Scientist: An arginine on a target helix meets an aspartate, a serine and leucines from our nanobody's CDR2. The target is a DUF4806 domain-containing protein from ants (Formicidae).

Target sequence: MFNNRLEDINVRRQFMKKMAQFGGDTVAKLVKNIMLETIGYEVAAAYTWTGQKKRLSFKTSKLADTIIAIILKKKDTTTITEVEGCIQEWLRRSGDRKRGLNK

Starting binder: QVQLVESGGGLVQAGGSLRLSCAASRSDFSAYIMGWYRQAPGKQRELVADILPLGSALYADSVKGRFTIARDNAKNTAYLQMNSLKPEDTAVYYCNAEYYGDDSEDLWGQGTQVTVSS

The predicted pose of the binder on its target:
């Protein structure tokens, strides 16, 4: 749903302003809060960062680029690589929660 | 001081093409949302296209299919390829770089004139 709405340049810009108001004292917490508000745990389980294991790629989505842009603006001492790492880890944990931790 | 320098404007016949460039002087270019705005005489400045840090680009309806925005983070440069130009595309085109959040750091170029003759 959010990906379809983010195809309009004006809608995307208003969405980014809304998400910029989210709190989080670390990059990881900010990632968590924004991901939960946008896709949630159930949808997140369908994704991996690069589309591995027959799941959807989050990295190539318009939403991923949008979330990265928001976090870079809020945490100006962070890097794209750090933000991507936090998203990747959150997606991995979400998939593990859905399947359970069998090991 | 951070500056944006546009180039590539000029006079072109309808149906022609131009490529605008916007060079930035900052090493943090990759964190910016880059955009192109235009302002025709007597009109408000309007957003034409933007591109996010990882390359997600969107366009105003009036230019979709004709204009392409791109960024080269290694060269700190954004581009606007304008094809199938129409007289209504005549305007001053401004490059913009934005941060979102509490810091108001909108950077603007001085603008480059694009004139499309019929």
């Amino acid at each position: 749903m959010f990906n379809n709405r983010l195809e309009d340049i004006n809608v995307r810009r208003q969405f980014m302003k809304k998400m910029a108001q989210f709190g989080g004292d670390t990059v990881a917490k900010l990632v968590k809060n924004i991901m939960l508000e946008t896709i949630g745990y159930e949808v997140a389980a369908a994704y991996t960062w690069t589309g591995q294991k027959k799941r959807l790629s989050f990295k190539t989505s318009k939403l991923a680029d949008t979330i990265i842009a928001i976090i870079l603006k809020k945490k100006d001492t962070t890097t794209i690589t750090e933000v991507e790492g936090c998203i990747q880890e959150w997606l991995r944990r979400s998939g593990d929660r859905k399947r359970g931790l069998n090991k | 001081q951070v500056q944006l320098v546009e180039s590539g404007g000029g006079l072109v016949q309808a149906g022609g093409s131009l490529r605008l460039s916007c060079a930035a002087s900052r090493s943090d270019f990759s964190a910016y949302i880059m955009g192109w705005y235009r302002q025709a005489p007597g009109k408000q400045r309007e957003l034409v296209a933007d591109i996010l840090p990882l390359g997600s680009a969107l366009y105003a309806d009036s230019v979709k299919g004709r204009f392409t925005i791109a960024r080269d983070n290694a060269k700190n440069t954004a581009y606007l390829q304008m094809n199938s130009l129409k007289p209504e595309d005549t305007a001053v085109y401004y490059c913009n770089a934005e941060y979102y959040g509490d810091d108001s750091e909108d950077l603007w170029g001085q603008g480059t004139q694009v004139t499309v003759s019929s």

How does that arginine fit into the site?

Colleague: It is Arg12, numbering sequentially along each chain rather than by an antibody scheme. Target Arg12 and Arg13 form salt bridges with binder Asp50, while CDR2 also lies against the target helix bearing Asp65, Ala69 and Leu72. All structures and outcomes here are computed predictions, not measurements.

Scientist: Will the target be bound less tightly after A31R+Y99S?

Colleague: No, far more tightly, by prediction. In CDR1, Ala31 only grazes target Leu72, whereas Arg31 hydrogen-bonds to the target backbone at Leu72, Lys75, Asp76 and Thr78. Arginine plausibly suits the carbonyls exposed where a helix ends. In CDR3, Ser99 gives up most of tyrosine's contact with target Lys73. Neither replacement is isolated, and both enter the template, our running best.

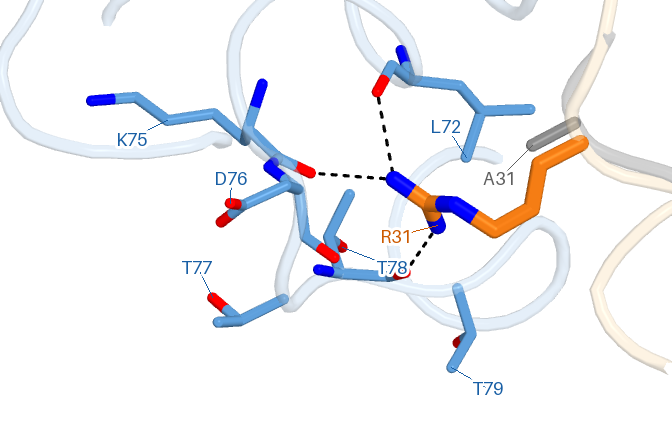
A31R beside target Leu72, Lys75, Asp76 and Thr78, with the old side chain gray, the new one orange and target residues blue. In every panel, a dashed line is a polar contact in that particular model; a bond that most other predictions lack is treated as absent in the text.

Scientist: Predict the consequence of L58A for target engagement.

Colleague: Probably stronger engagement. This CDR2 position still touches target Glu7 and Ile9 but leaves Arg12, and neighboring binder Tyr59 gains backbone hydrogen bonds with target Glu7 and Ile9. Trimming leucine may let the backbones approach. Ala58 joins the template.

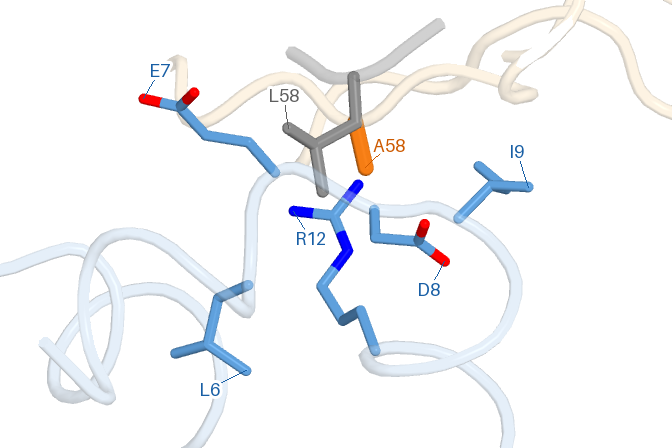
L58A near target Glu7, Ile9 and Arg12.

Scientist: Does R31A+M34I tend to improve or spoil binding?

Colleague: It tends to spoil predicted binding, so the template stays. Alanine cannot reproduce Arg31's hydrogen bonds to the target backbone. Binder position 34 has no lasting target contact either way, although an internal effect of isoleucine remains possible.

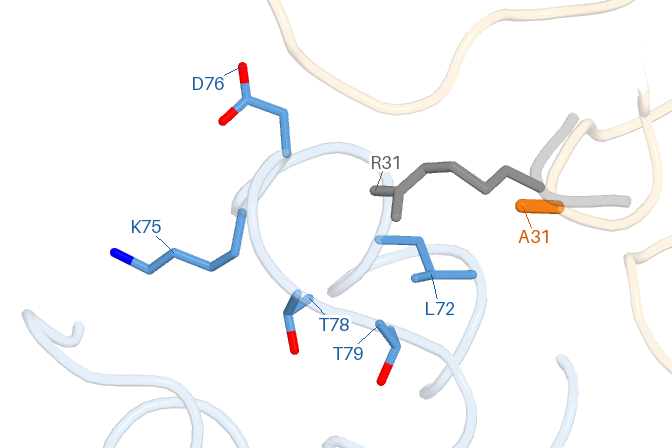
R31A near target Leu72, Lys75 and Thr78.

Scientist: Evaluate the effect of R31L+Y59D on affinity.

Colleague: Predicted affinity decreases sharply, and neither is kept. Binder Leu31 rests against target Leu72 and Ile80 but loses arginine's hydrogen bonds. Binder Asp59 preserves the backbone pairing, though its charge may be unwelcome near target Glu7. Either could contribute.

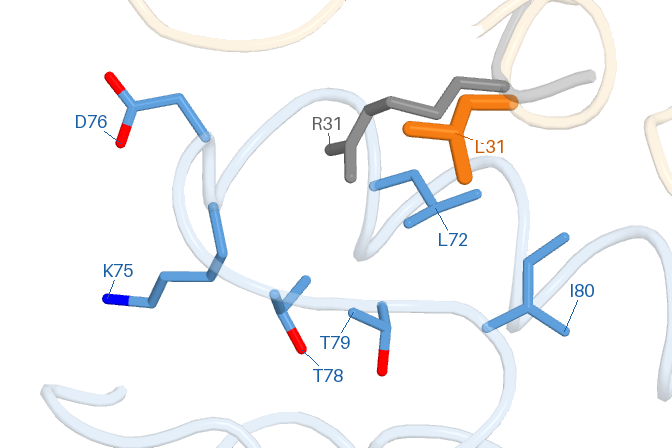
R31L near target Leu72, Thr78 and Ile80.

Scientist: Would A58E+Y100T be considered affinity-maturing?

Colleague: No, modelled affinity stays about flat. Binder Glu58 forms a salt bridge with target Lys62, but binder Tyr59 loses its backbone pairing. In CDR3, Thr100 retains target Lys73 and releases Asp76. Gains and losses may cancel, and the template stands.

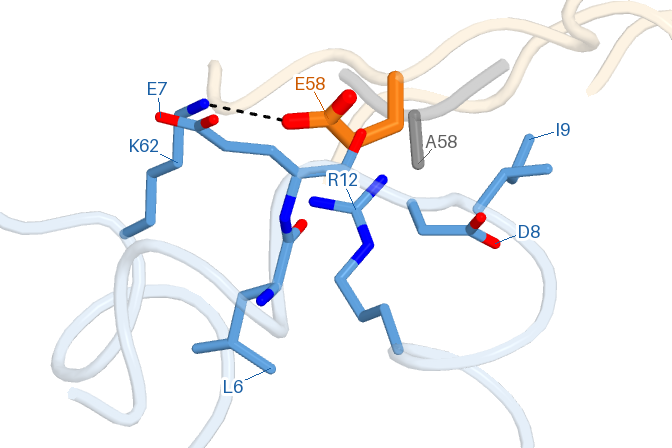
A58E near target Glu7, Ile9, Arg12 and Lys62.

Scientist: Will the target be bound less tightly after L54R+A58S?

Colleague: No, tighter binding is expected. In CDR2, Leu54 lies against target Asp65 and Ile80. Arg54 keeps that contact, adding salt bridges to target Asp65 and Glu84 and a hydrogen bond to the backbone of target Lys59. Its long stem and charged tip seem suited to this partly greasy, partly acidic patch. Binder Ser58 adds a hydrogen bond to target Arg12. Both enter the template.

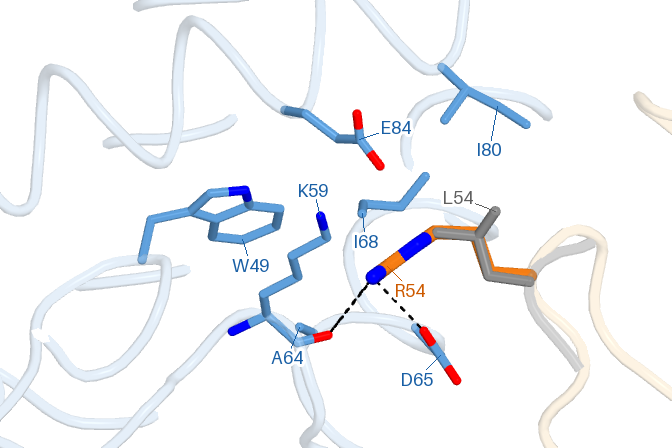
L54R near target Lys59, Asp65, Ile80 and Glu84.

Scientist: What does P53D+Y59F mean for engagement?

Colleague: Probably much weaker engagement, so neither is retained. Binder Pro53 fits against target Ala69 and Leu72, which aspartate scarcely reaches, and a charge likely suits that nonpolar surface poorly. Binder Phe59 preserves the backbone pairing, making Asp53 the likelier cause, though it is not isolated.

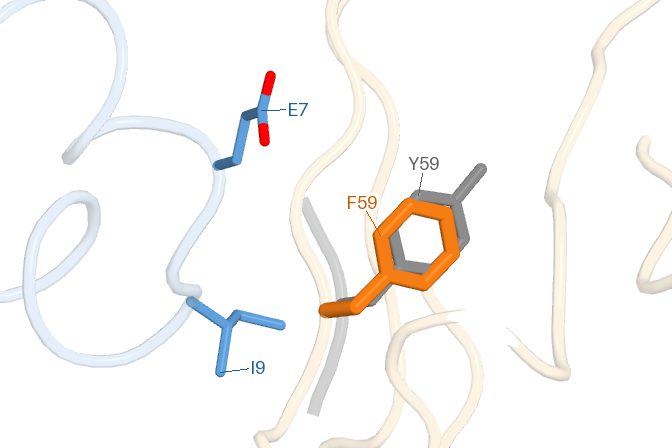
Y59F near target Glu7 and Ile9.

Scientist: Tell me whether R31S+S99G improves or spoils binding.

Colleague: It spoils binding in the predictions. Binder Ser31 appears too short to reach the backbone that arginine holds, and binder Gly99 loses a backbone hydrogen bond to target Lys73. The template is unchanged.

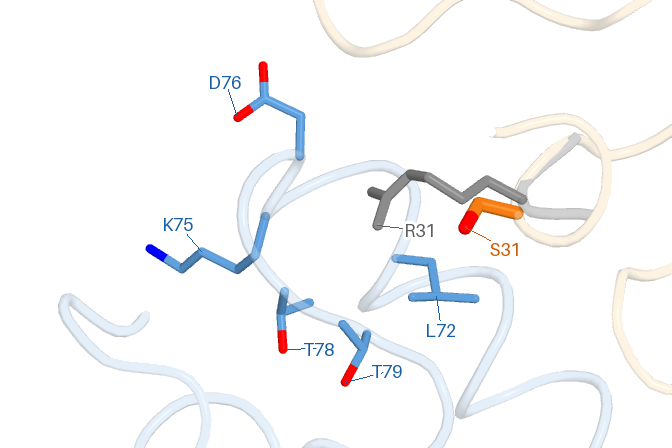
R31S near target Leu72, Lys75 and Thr78.

Scientist: Evaluate the effect of Y59R on affinity.

Colleague: There is no discernible effect on computed affinity. Binder Arg59 pairs with target Glu7 and Ile9 through its backbone, as tyrosine does, which may explain the tolerance. The template keeps Tyr59.

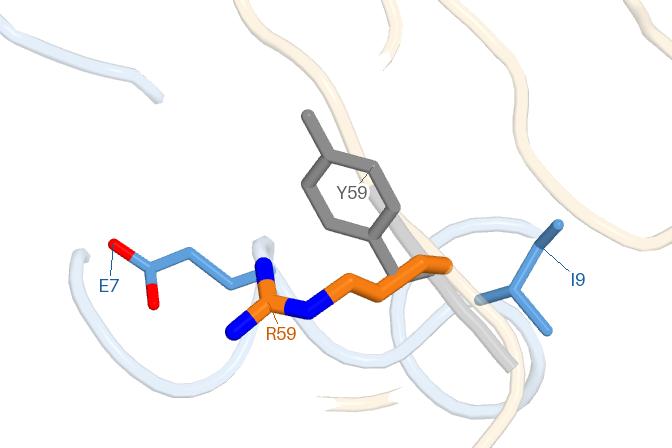
Y59R near target Glu7 and Ile9.

Scientist: Would S58R count as affinity-maturing?

Colleague: No, it greatly erodes predicted affinity. Serine's hydrogen bond to target Arg12 gives way to a positive charge beside Arg12 and Arg13, and binder Asp50 loses its salt bridge to target Arg13. Repulsion probably outweighs a new hydrogen bond to the backbone of target Ile9. Serine stays.

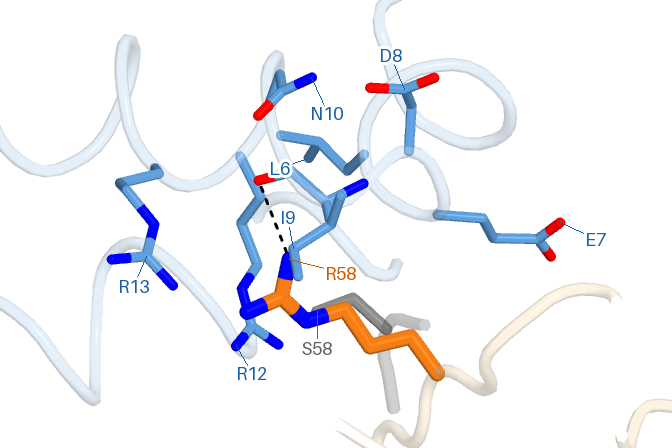
S58R near target Ile9, Arg12 and Arg13.

Scientist: Will the target be held less tightly after L52S+E98Y?

Colleague: Yes, far less tightly, as modelled. Binder Leu52 spans target Arg12, Asp65, Thr66 and Ala69, while serine only hydrogen-bonds to Asp65. In CDR3, Tyr98 trades glutamate's salt bridges with target Arg13 and Lys73 for contact with Arg13 and Met16. Lost packing and lost charge pairing could both matter, and neither replacement is kept.

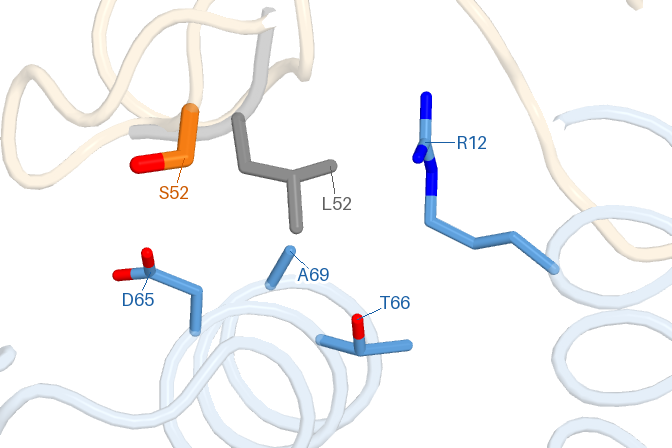
L52S near target Arg12, Asp65, Thr66 and Ala69.

Scientist: Predict how D50W+S99Q affects engagement.

Colleague: Probably far weaker engagement, leaving the template as it is. Binder Trp50 covers target Ile9, Arg12, Arg13 and Met16 but forfeits aspartate's salt bridges, and binder Gln99 loses the backbone hydrogen bond to target Lys73. Broader contact apparently fails to compensate.

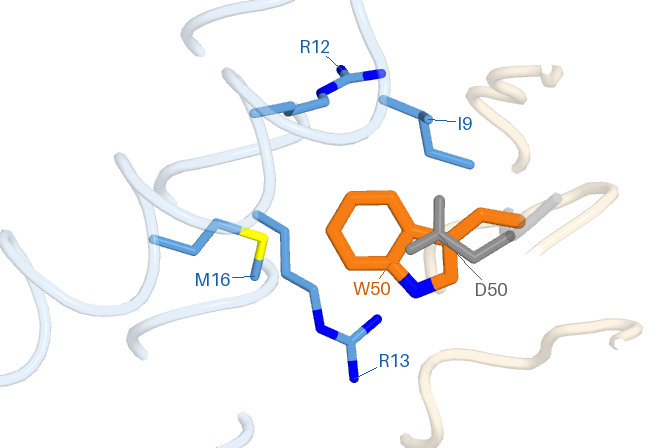
D50W near target Ile9, Arg12, Arg13 and Met16.

Scientist: Does Y100S tend to improve or spoil binding?

Colleague: It seems to do neither in the predictions. Binder Ser100 still touches target Lys73 while losing Asp76, suggesting that the aromatic ring is dispensable. The template retains Tyr100.

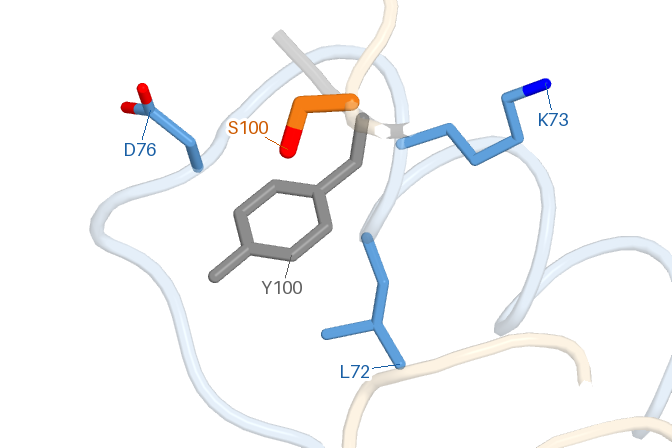
Y100S near target Leu72, Lys73 and Asp76.

Scientist: Evaluate what S58A does to affinity.

Colleague: Predicted affinity is about the same, so serine remains. Alanine keeps contact with target Glu7 and Ile9 without the hydrogen bond to Arg12. That bond seems to add little, which points to L54R as the source of the earlier L54R+A58S gain.

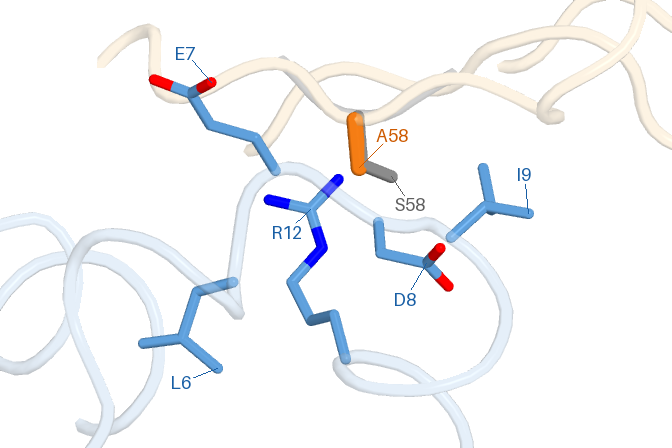
S58A near target Glu7, Ile9 and Arg12.

Scientist: Would D50Y+G55N mature affinity?

Colleague: No, computed affinity falls steeply, and neither is adopted. Binder Tyr50 touches target Ile9, Arg12 and Met16 but, like tryptophan, lacks aspartate's charge. Binder Asn55 loses glycine's faint contact with target Asp65 and might also disturb the CDR2 turn.

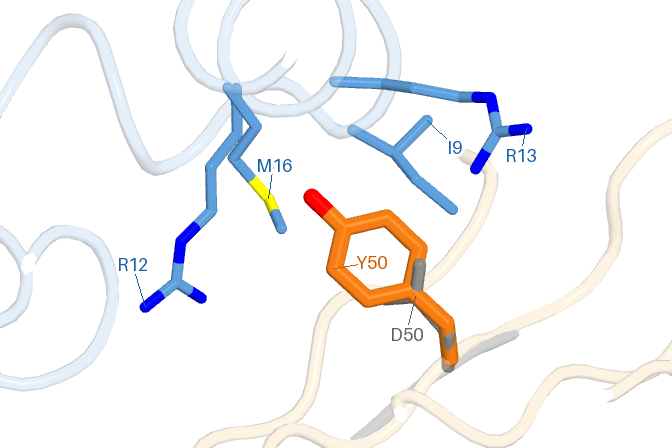
D50Y near target Ile9, Arg12, Arg13 and Met16.

Scientist: Will the target be bound less tightly after R31S+E98G?

Colleague: Yes, much less tightly, by prediction. Binder Ser31 again loses the hydrogen bonds to the target backbone, and binder Gly98 abandons the salt bridges to target Arg13 and Lys73. The drop exceeds that for R31S+S99G, suggesting that Glu98 contributes, although glycine may also loosen CDR3. The template holds.

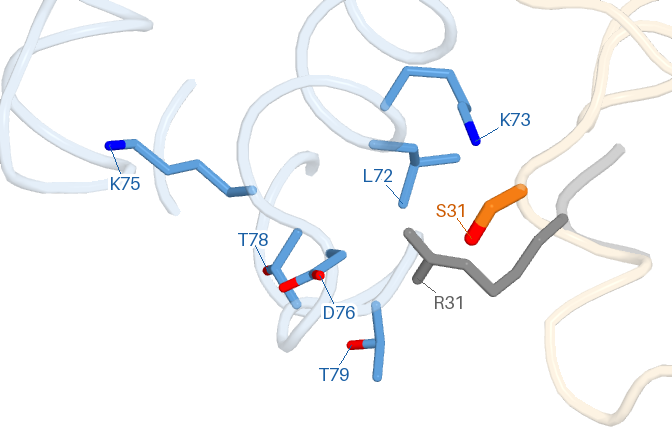
R31S near target Leu72, Lys73, Lys75 and Thr78.

Scientist: Predict the consequence of S30E+R31N for engagement.

Colleague: Probably weaker engagement, so neither carries forward. Binder position 30 merely brushes target Ile80 as serine or glutamate. Binder Asn31 is polar but makes none of arginine's hydrogen bonds, suggesting that reach matters as well as polarity.

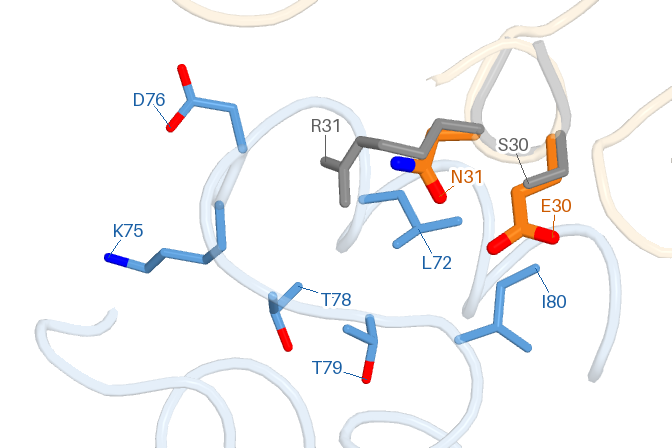
S30E+R31N near target Leu72, Thr78 and Ile80.

Scientist: Which design is best overall?

Colleague: The template carrying A31R+L54R+L58S+Y99S relative to the start. It is predicted to bind far better than the starting design, with a confidently modelled interface.

Final binder: QVQLVESGGGLVQAGGSLRLSCAASRSDFSRYIMGWYRQAPGKQRELVADILPRGSASYADSVKGRFTIARDNAKNTAYLQMNSLKPEDTAVYYCNAESYGDDSEDLWGQGTQVTVSS

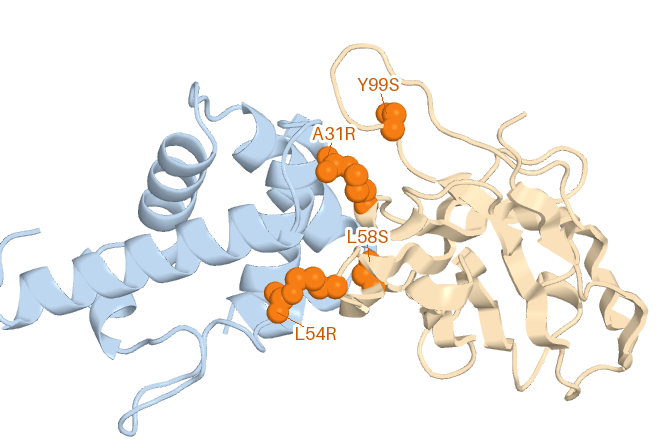
The whole final complex, with the target pale blue, the binder pale orange and side chains differing from the start as orange spheres.

Scientist: What does this target want from a binder?

Colleague: The predictions favor arginine at binder position 31, reaching the target backbone around Leu72 to Thr78, and at binder position 54, pairing with target Asp65 and Glu84. They favor acidic binder residues at 50 and 98, facing target Arg12, Arg13 and Lys73, and nonpolar binder Leu52 and Pro53 against the helix. Much of this is inferred from paired replacements.

Alanine or serine at binder 58 appears to let position 59 pair its backbone with target Glu7 and Ile9. Binder 59 tolerates arginine, and 100 tolerates serine. The predictions argue against positive charge at 58, shorter side chains at 31, small polar residues at 52 or 53, and trading the salt bridges at 50 or 98 for aromatic bulk.